# Fitting a minibinder to an archaeal oxidase-family protein

This site asks a binder to satisfy two kinds of chemistry at once. Aromatic and aliphatic side chains offer surface to bury, but beside them lie charged groups and exposed backbone, which give up water at a cost unless they find new partners.

The target is an archaeal pyridoxamine 5'-phosphate oxidase N-terminal domain-containing protein: MKIVHASPGFGSKLTEEQAIDFLSNSKLNLLLGTIDDKGEPNVHPVWYLYDNGKLYVETSKTAKKAANIKIRNSIYFCIDDEKMPYKGVRGKGIAKISDDVNANIPIAEKIMIKYTGNLENEVAKFLMDGVKKGLSVILEITPKYLATWDHSTGFTEP

The starting binder has 77 residues: MEDLSEEEIARRIRAASPESRERAASLLEAMRKASPSQLAKLLSDTDVSDPKDEVAQVEIVGGALFASGLYGLLPRV

Modelled complex:
Amino acid sequence: MKIVHASPGFGSKLTEEQAIDFLSNSKLNLLLGTIDDKGEPNVHPVWYLYDNGKLYVETSKTAKKAANIKIRNSIYFCIDDEKMPYKGVRGKGIAKISDDVNANIPIAEKIMIKYTGNLENEVAKFLMDGVKKGLSVILEITPKYLATWDHSTGFTEP
Amino acid sequence: MEDLSEEEIARRIRAASPESRERAASLLEAMRKASPSQLAKLLSDTDVSDPKDEVAQVEIVGGALFASGLYGLLPRV
């Protein structure tokens, strides 16, 4: 995975291990940039899973974000920890839509466990019902690179 | 999301299939039980590409019922 410094001159970039750790453990929203049918940008806050170099998002098949990606699969992503010291990951990617229910279920289960804690609560039950019935899709995002920042090294001296 | 009158919400519920009514009731219960961040996720699906789509109508009606407090228009699950 190509990792670059998003803000050269202050702080540091994340190492590959730090980027994997941040993406794997963050329960922040991913801000997903898509391009609509008028060619205009849209930004959607979403839940995500990072696994084996890819980002996964569950969404209703009728959602605007899914419709936009069917037209243009170029996307932008940003996960921004606004608690000081600031850190985050952003970049360009290519989205692919999966409507394969059997492949989607285990991915969606991991997302629901990550953001709701278990599969037994009403939120997870509702969302998983949609996935199991084919009413939701999984967006598989392949990052082209990770532009990262970590401002903690700008405030702490060795 | 449109501002829907109680009468319009009721009309859409009566026109919906039994499966769509059950899903709308489940969505409403999920929204009532959700944390603020989970509610934001559920509400994000009400931003639909085609509001005439039956699946999209479940999202629209569920969101409208939650926002208006008209929980009694759906059968309990």
């Amino acid at each position: 995975m190509k990792i670059v410094h998003a803000s050269p001159g202050f702080g540091s970039k994340l190492t590959e291990e730090q980027a994997i750790d941040f993406l794997s453990n963050s329960k922040l929203n991913l801000l997903l940039g898509t391009i609509d049918d008028k060619g205009e940008p849209n930004v959607h806050p979403v839940w995500y899973l990072y696994d084996n170099g890819k980002l996964y998002v569950e969404t209703s098949k009728t959602a605007k974000k899914a419709a936009n990606i069917k037209i243009r699969n170029s996307i932008y992503f940003c996960i921004d920890d606004e608690k000081m010291p600031y850190k985050g990951v952003r970049g360009k990617g290519i989205a692919k839509i999966s409507d394969d229910v059997n492949a989607n279920i285990p991915i969606a289960e991991k997302i629901m466990i990550k953001y709701t804690g278990n599969l037994e609560n009403e939120v997870a039950k509702f969302l998983m019902d949609g996935v199991k019935k084919g009413l939701s899709v999984i967006l598989e995002i392949t990052p082209k690179y990770l532009a990262t920042w970590d401002h903690s090294t700008g405030f702490t001296e060795p | 999301m449109e501002d829907l009158s109680e009468e319009e919400i009721a009309r859409r519920i009566r026109a919906a299939s039994p499966e769509s009514r059950e899903r709308a009731a489940s969505l409403l219960e999920a929204m009532r039980k959700a944390s603020p961040s989970q509610l934001a996720k559920l509400l994000s699906d009400t931003d639909v590409s085609d509001p005439k789509d039956e699946v999209a109508q479940v999202e629209i009606v569920g969101g409208a019922l939650f926002a208006s407090g008209l929980y009694g228009l759906l059968p309990r699950v």

All structures and outcomes here are computed rather than measured, so even convincing effects remain predictions.

At the outset, the binder's helix 2 lies against the target helix bearing E122, V123 and F126. Helix 3 reaches the target's W47, E58 and L127, while the following loop and helix 4 meet the target loop around T62. Each design is compared with the parent sequence, meaning the best one so far.

## Helix 2 and the target helix

The design L27M/E29S leaves computed binding about the same, and neither swap is kept. Methionine rests against the target's F126 as leucine does. At binder position 29, a glutamate lying against the target's E122 gives way to a serine that hydrogen bonds to it, and the binder's E59 gains hydrogen bonds to the target's S60 and T62. These attractive-looking contacts bring no net predicted benefit.

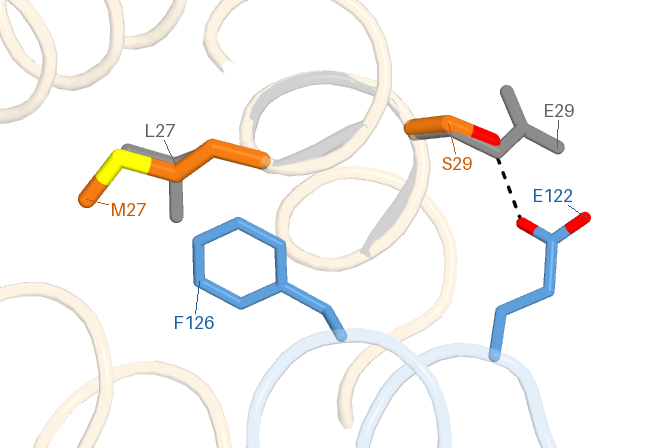
L27M/E29S beside target E122 and F126, with old side chains in gray, new ones in orange and target residues in blue. Here and below, any dashes link polar atoms that lie close in one sampled model; some don't hold up in repeat predictions, and the text doesn't count them.

## Helix 3, its neighbors and the target strands

With D45E, the binder is predicted to bind more tightly. Aspartate touches the target's S60 and sits near the like charge of E58. Glutamate, one methylene longer, remains near E58, but it also contacts and hydrogen bonds to the target's T59, bonds to the S60 backbone and forms a salt bridge with K65. The extra reach probably lets the carboxylate find partners that repay its loss of water. D45E enters the parent sequence.

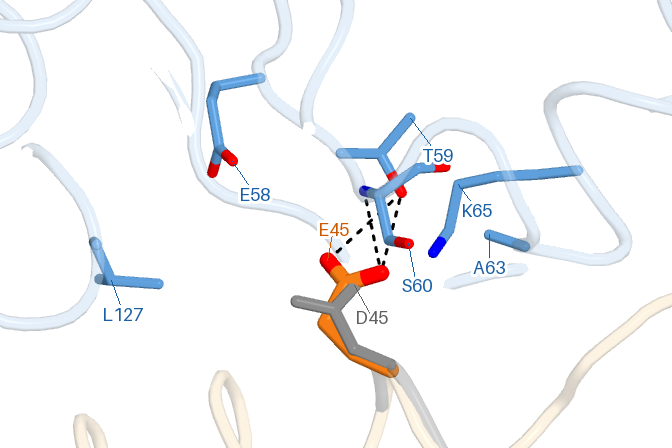
D45E among target E58, T59, S60 and K65.

For V48D, the predicted effect is negative, so valine stays. This loop valine only grazes the target's T62, A63 and K64, whereas aspartate makes hydrogen bonds with the backbone of K64 and K65 and a salt bridge with K65. Meanwhile the binder's L42 loses the target's V123. The new bonds may not repay the cost of adjusting the loop and bringing in another charge.

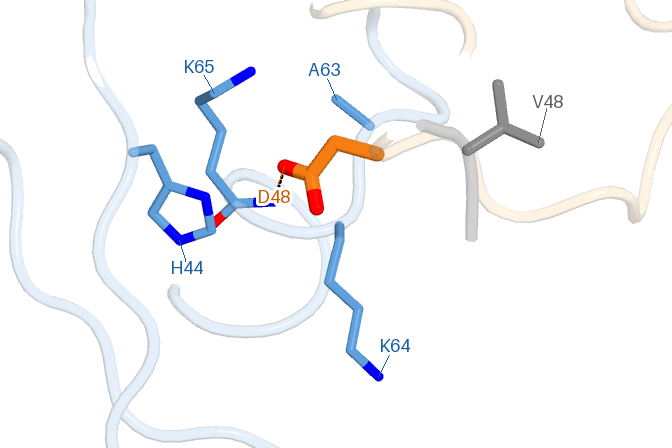
V48D near target A63, K64 and K65, with the old binder laid onto the new pose.

Computed binding goes up with K41F/E59F. Binder position 41 gives up a salt bridge and a hydrogen bond with the target's E58, and its new ring lies against V46 as well as W47 and L127. On helix 4, position 59 goes from skimming the target's S60 to resting on S60 and F126. Helix 3 also gains contacts with the target's N29 and P45, although the binder's A30 and Q38 lose some of theirs. Greater hydrophobic burial is a likely explanation, but neither swap can be credited alone. Both join D45E in the parent sequence.

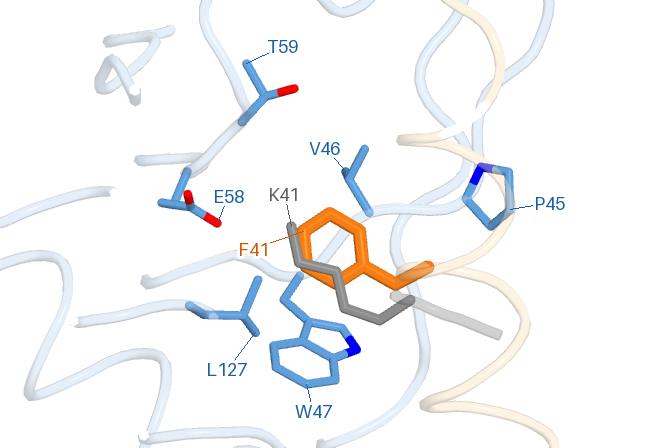
K41F with target V46, W47, E58 and L127.

## Helix 2 and the binder loops

R23V/D53A is predicted to bind much more weakly and is dropped. The binder's arginine lies across the target's F126 and L135 and forms a salt bridge with D129, whereas valine only brushes F126 and K133. The binder's D53 has just a marginal contact with the target's T62 to lose. Removing the arginine is therefore the likelier cause, though the pair does not isolate it.

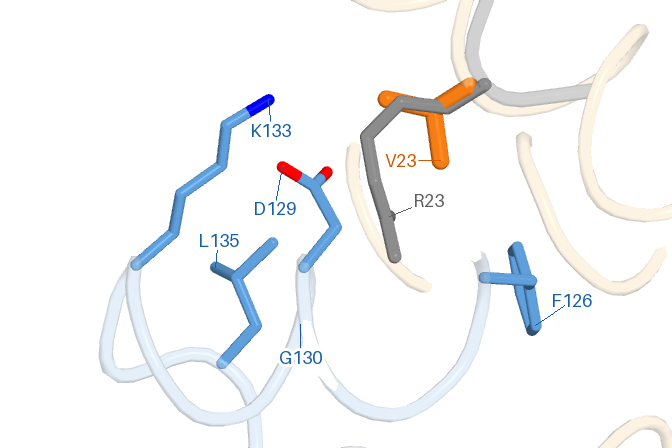
R23V facing target F126, D129, K133 and L135.

The predicted effect of A34V/D53N is strongly negative, and the parent sequence stands. Both original loop residues lie at the fringe, A34 by the target's V123 and D53 by its T62. The variant cannot be placed reliably on the target, so there are no new contacts to explain the loss.

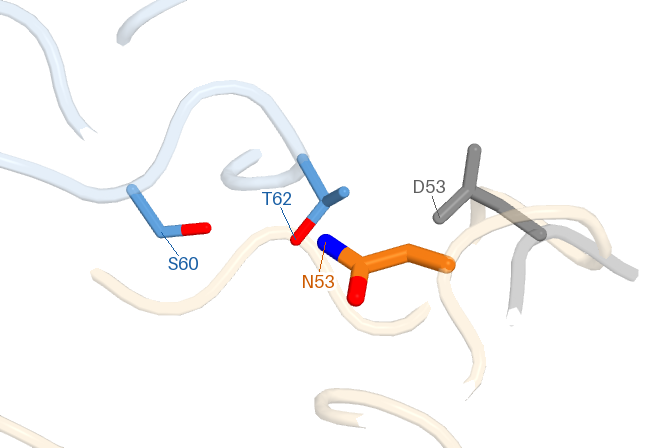
D53N near target S60 and T62, with the variant laid onto the earlier design's pose.

D47Q/D53T makes no appreciable difference to computed binding and is not carried forward. Glutamine keeps the main-chain hydrogen bond between binder position 47 and the target's K64, a bond that needs no particular side chain, though the packing against K64 goes. Threonine skims the target's T62 as aspartate does. Neither aspartate appears essential.

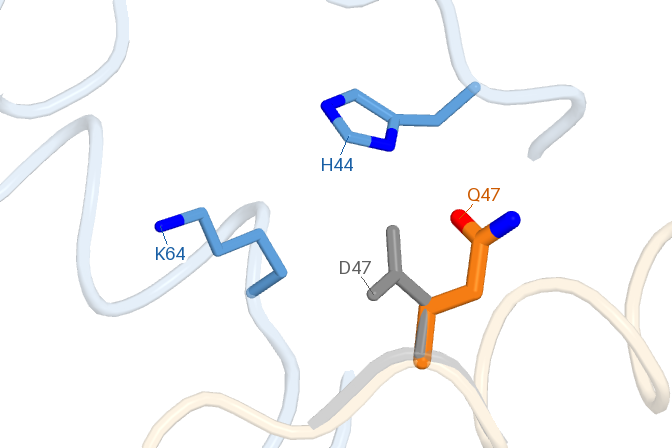
D47Q beside target H44 and K64.

With M31F, computed binding goes down sharply, so methionine is retained. Neither side chain makes lasting contact with the target, yet the interface shifts: the binder's E29, A30 and F41 lose the target's E122, V123 and L127, respectively, while the binder's L27 picks up E122 and V123. The rigid ring may disturb how the binder's own helices fit together.

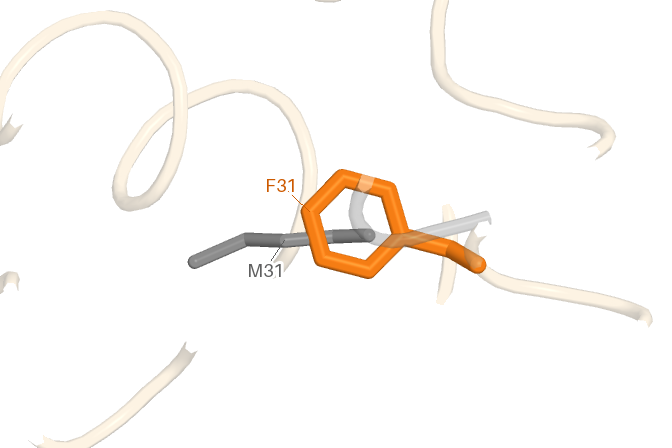
M31F, with no target residue close enough to be drawn.

L27I is predicted to bind far more weakly, and leucine stays. Both isomers touch the target's F126, so the contacts do not explain the result. Isoleucine branches next to the backbone, which may suit this helix poorly. That would fit the earlier tolerance of unbranched methionine.

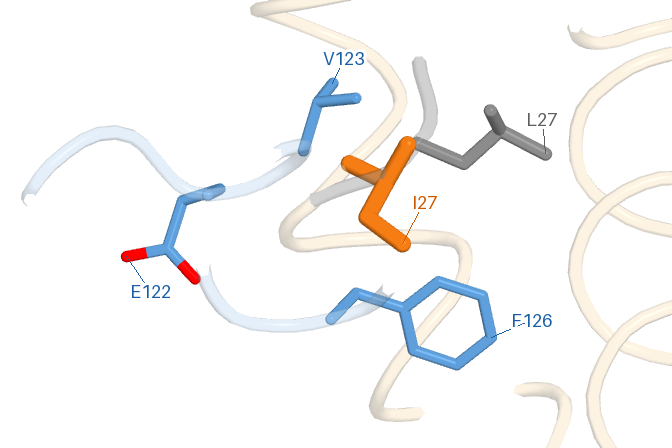
L27I near target E122, V123 and F126, with the old binder laid onto the new pose.

V48F has a large negative predicted effect and is set aside. The ring finds no stable target contact in place of valine's light ones. Other binder residues gain contact with the target's F126, but the binder's S37 and A40 lose the target's N29 and P45. Since aspartate also lowers computed binding, a compact nonpolar residue may best support this loop's shape.

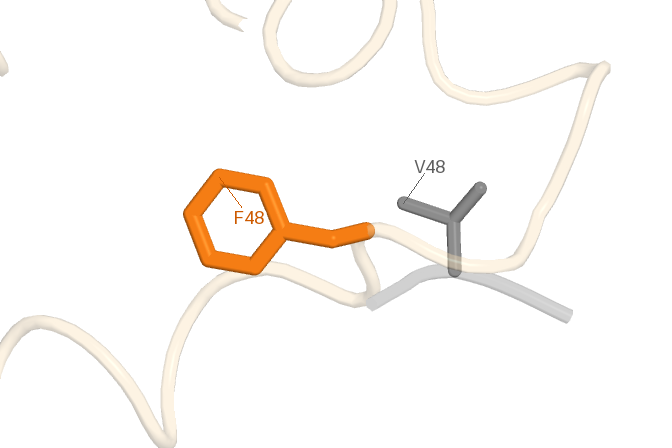
V48F, with the old binder laid onto the new pose and no target residue close enough to be drawn.

## The contact face of helix 3

For F41W/E45Y, computed binding goes down steeply, and neither swap is adopted. Tryptophan keeps the target's V46 and W47 but loses L127. Tyrosine spreads over the target's E58, T59, S60 and L127 and makes hydrogen bonds, yet cannot form the K65 salt bridge. Helix 3 also loses its hold on the target's N29 and P45, suggesting that the bulkier pair displaces it.

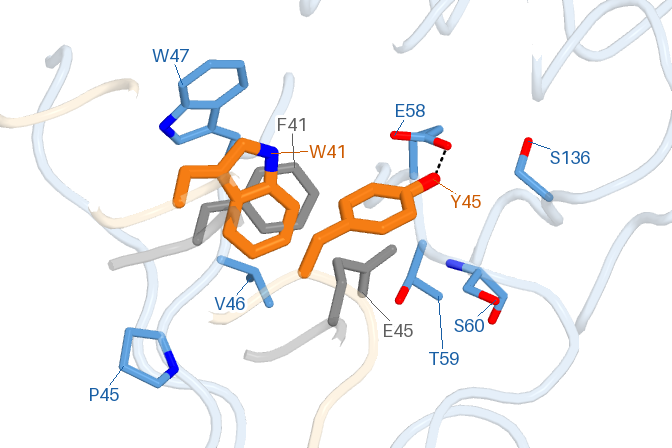
F41W/E45Y against target V46, W47, E58, T59 and S60.

The design A40Y/D53Q is predicted to bind much more weakly, leaving the parent sequence in place. Tyrosine meets the target's P45 as alanine does, and glutamine settles more fully against its T62. However, the binder's S37 and S44 lose hydrogen bonds to the target's N29 and K65. Crowding at position 40 is plausible, although the swaps are not tested separately.

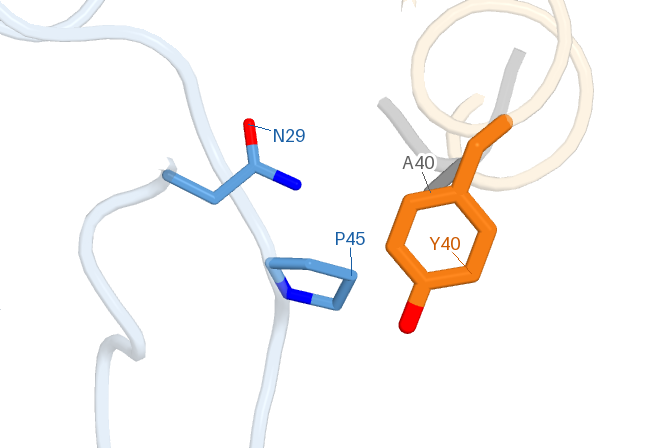
A40Y beside target N29 and P45.

With Q38W/F41I, the predicted effect is strongly negative, and both swaps are discarded. In the parent sequence, Q38 lies against the target's W47 and hydrogen bonds to its Y115 backbone, while F41 covers the adjoining hydrophobic patch. The variant has no dependable bound arrangement, so which change does the harm is unknown.

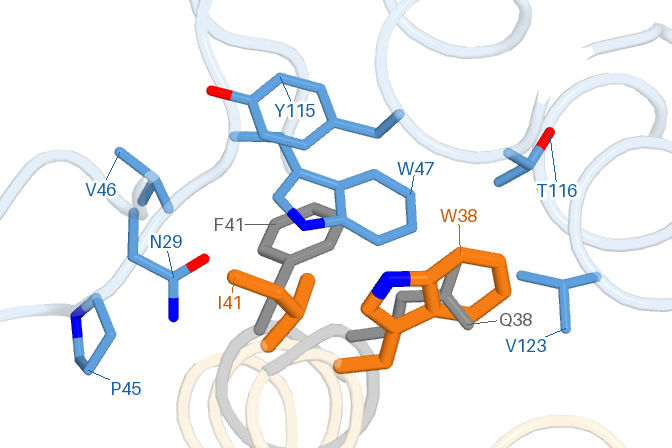
Q38W/F41I near target V46, W47 and Y115, with the variant laid onto the earlier design's pose.

Computed binding is essentially unchanged by S37Q, so serine remains. Glutamine preserves the hydrogen bond from the binder backbone to the target's N29 and adds side-chain bonds to N29 and the backbone of the target's K27. These may simply replace equally good bonds to water.

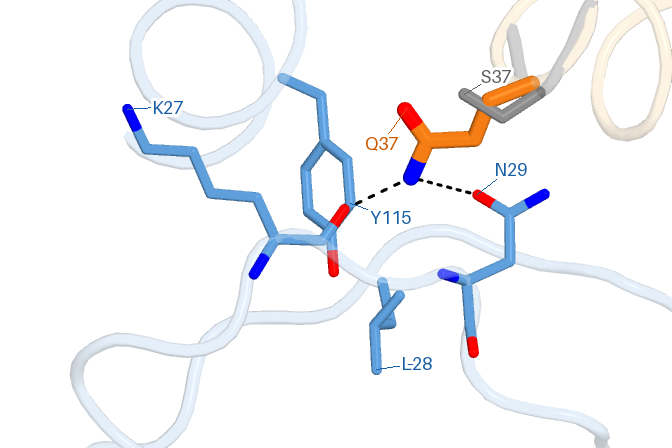
S37Q with target K27, L28 and N29.

## Helix 2 and the loop beside target V123

A30L is predicted to bind far more weakly and is not kept. Alanine touches the target's V123, and leucine extends that contact to E122 and F126. Yet the binder's E29, Q38 and L42 lose interactions with the target's E122, Y115 and L127, respectively. The larger side chain may act as a wedge.

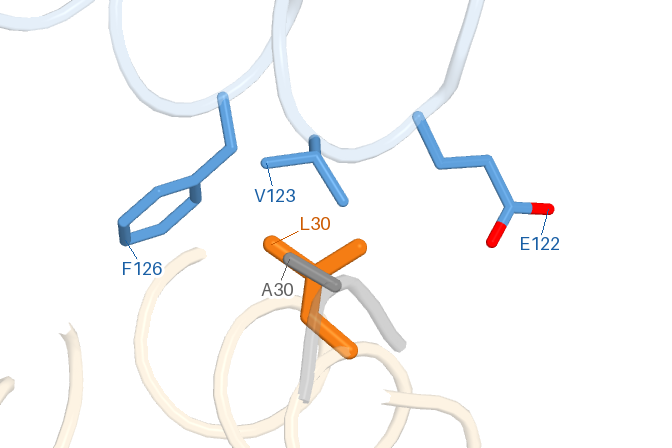
A30L facing target E122, V123 and F126.

A34Y sends computed binding sharply down, and alanine is retained. The original methyl group just reaches the target's V123, and the variant yields no trustworthy complex to inspect. Together with the earlier design containing A34V, this suggests that the loop has little room for larger residues.

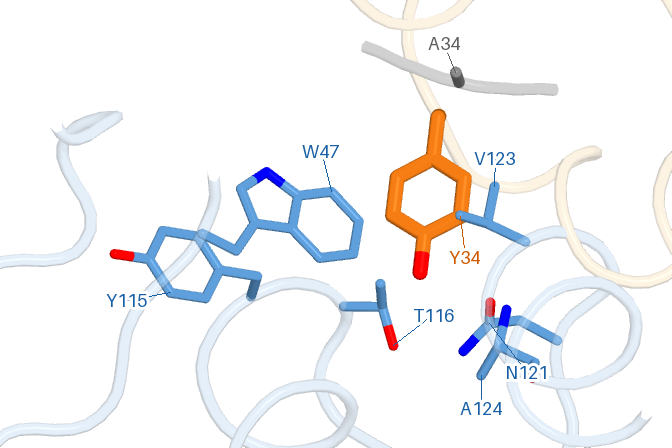
A34Y near target Y115, T116, N121 and V123, with the variant laid onto the earlier design's pose.

## The whole interface

The best design carries K41F/D45E/E59F. Its interface is modelled with confidence, and it is predicted to bind much more tightly than the starting binder.

Final sequence: MEDLSEEEIARRIRAASPESRERAASLLEAMRKASPSQLAFLLSETDVSDPKDEVAQVFIVGGALFASGLYGLLPRV

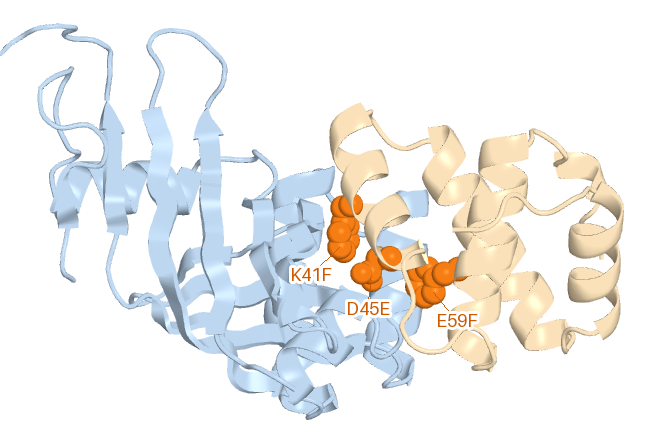
The final complex, with the target in pale blue, the binder in pale orange and the side chains changed by K41F/D45E/E59F as orange spheres.

The predictions favor phenylalanines at binder positions 41 and 59, introduced as a pair, to cover the target's V46, W47, L127 and F126. At position 45 they favor glutamate, long enough to reach the target's T59, S60 backbone and K65. Around this core they support keeping the binder's R23 for its combined nonpolar and ionic contacts, Q38 beside the target's W47, and leucine or perhaps methionine at position 27.

They argue against isoleucine at binder position 27, a ring at 31, and aspartate or phenylalanine at 48. Small residues look safest at 30, 34 and probably 40. Extra polar contacts at the rim bring little predicted gain, and added bulk is best avoided where it pulls neighboring residues off the target.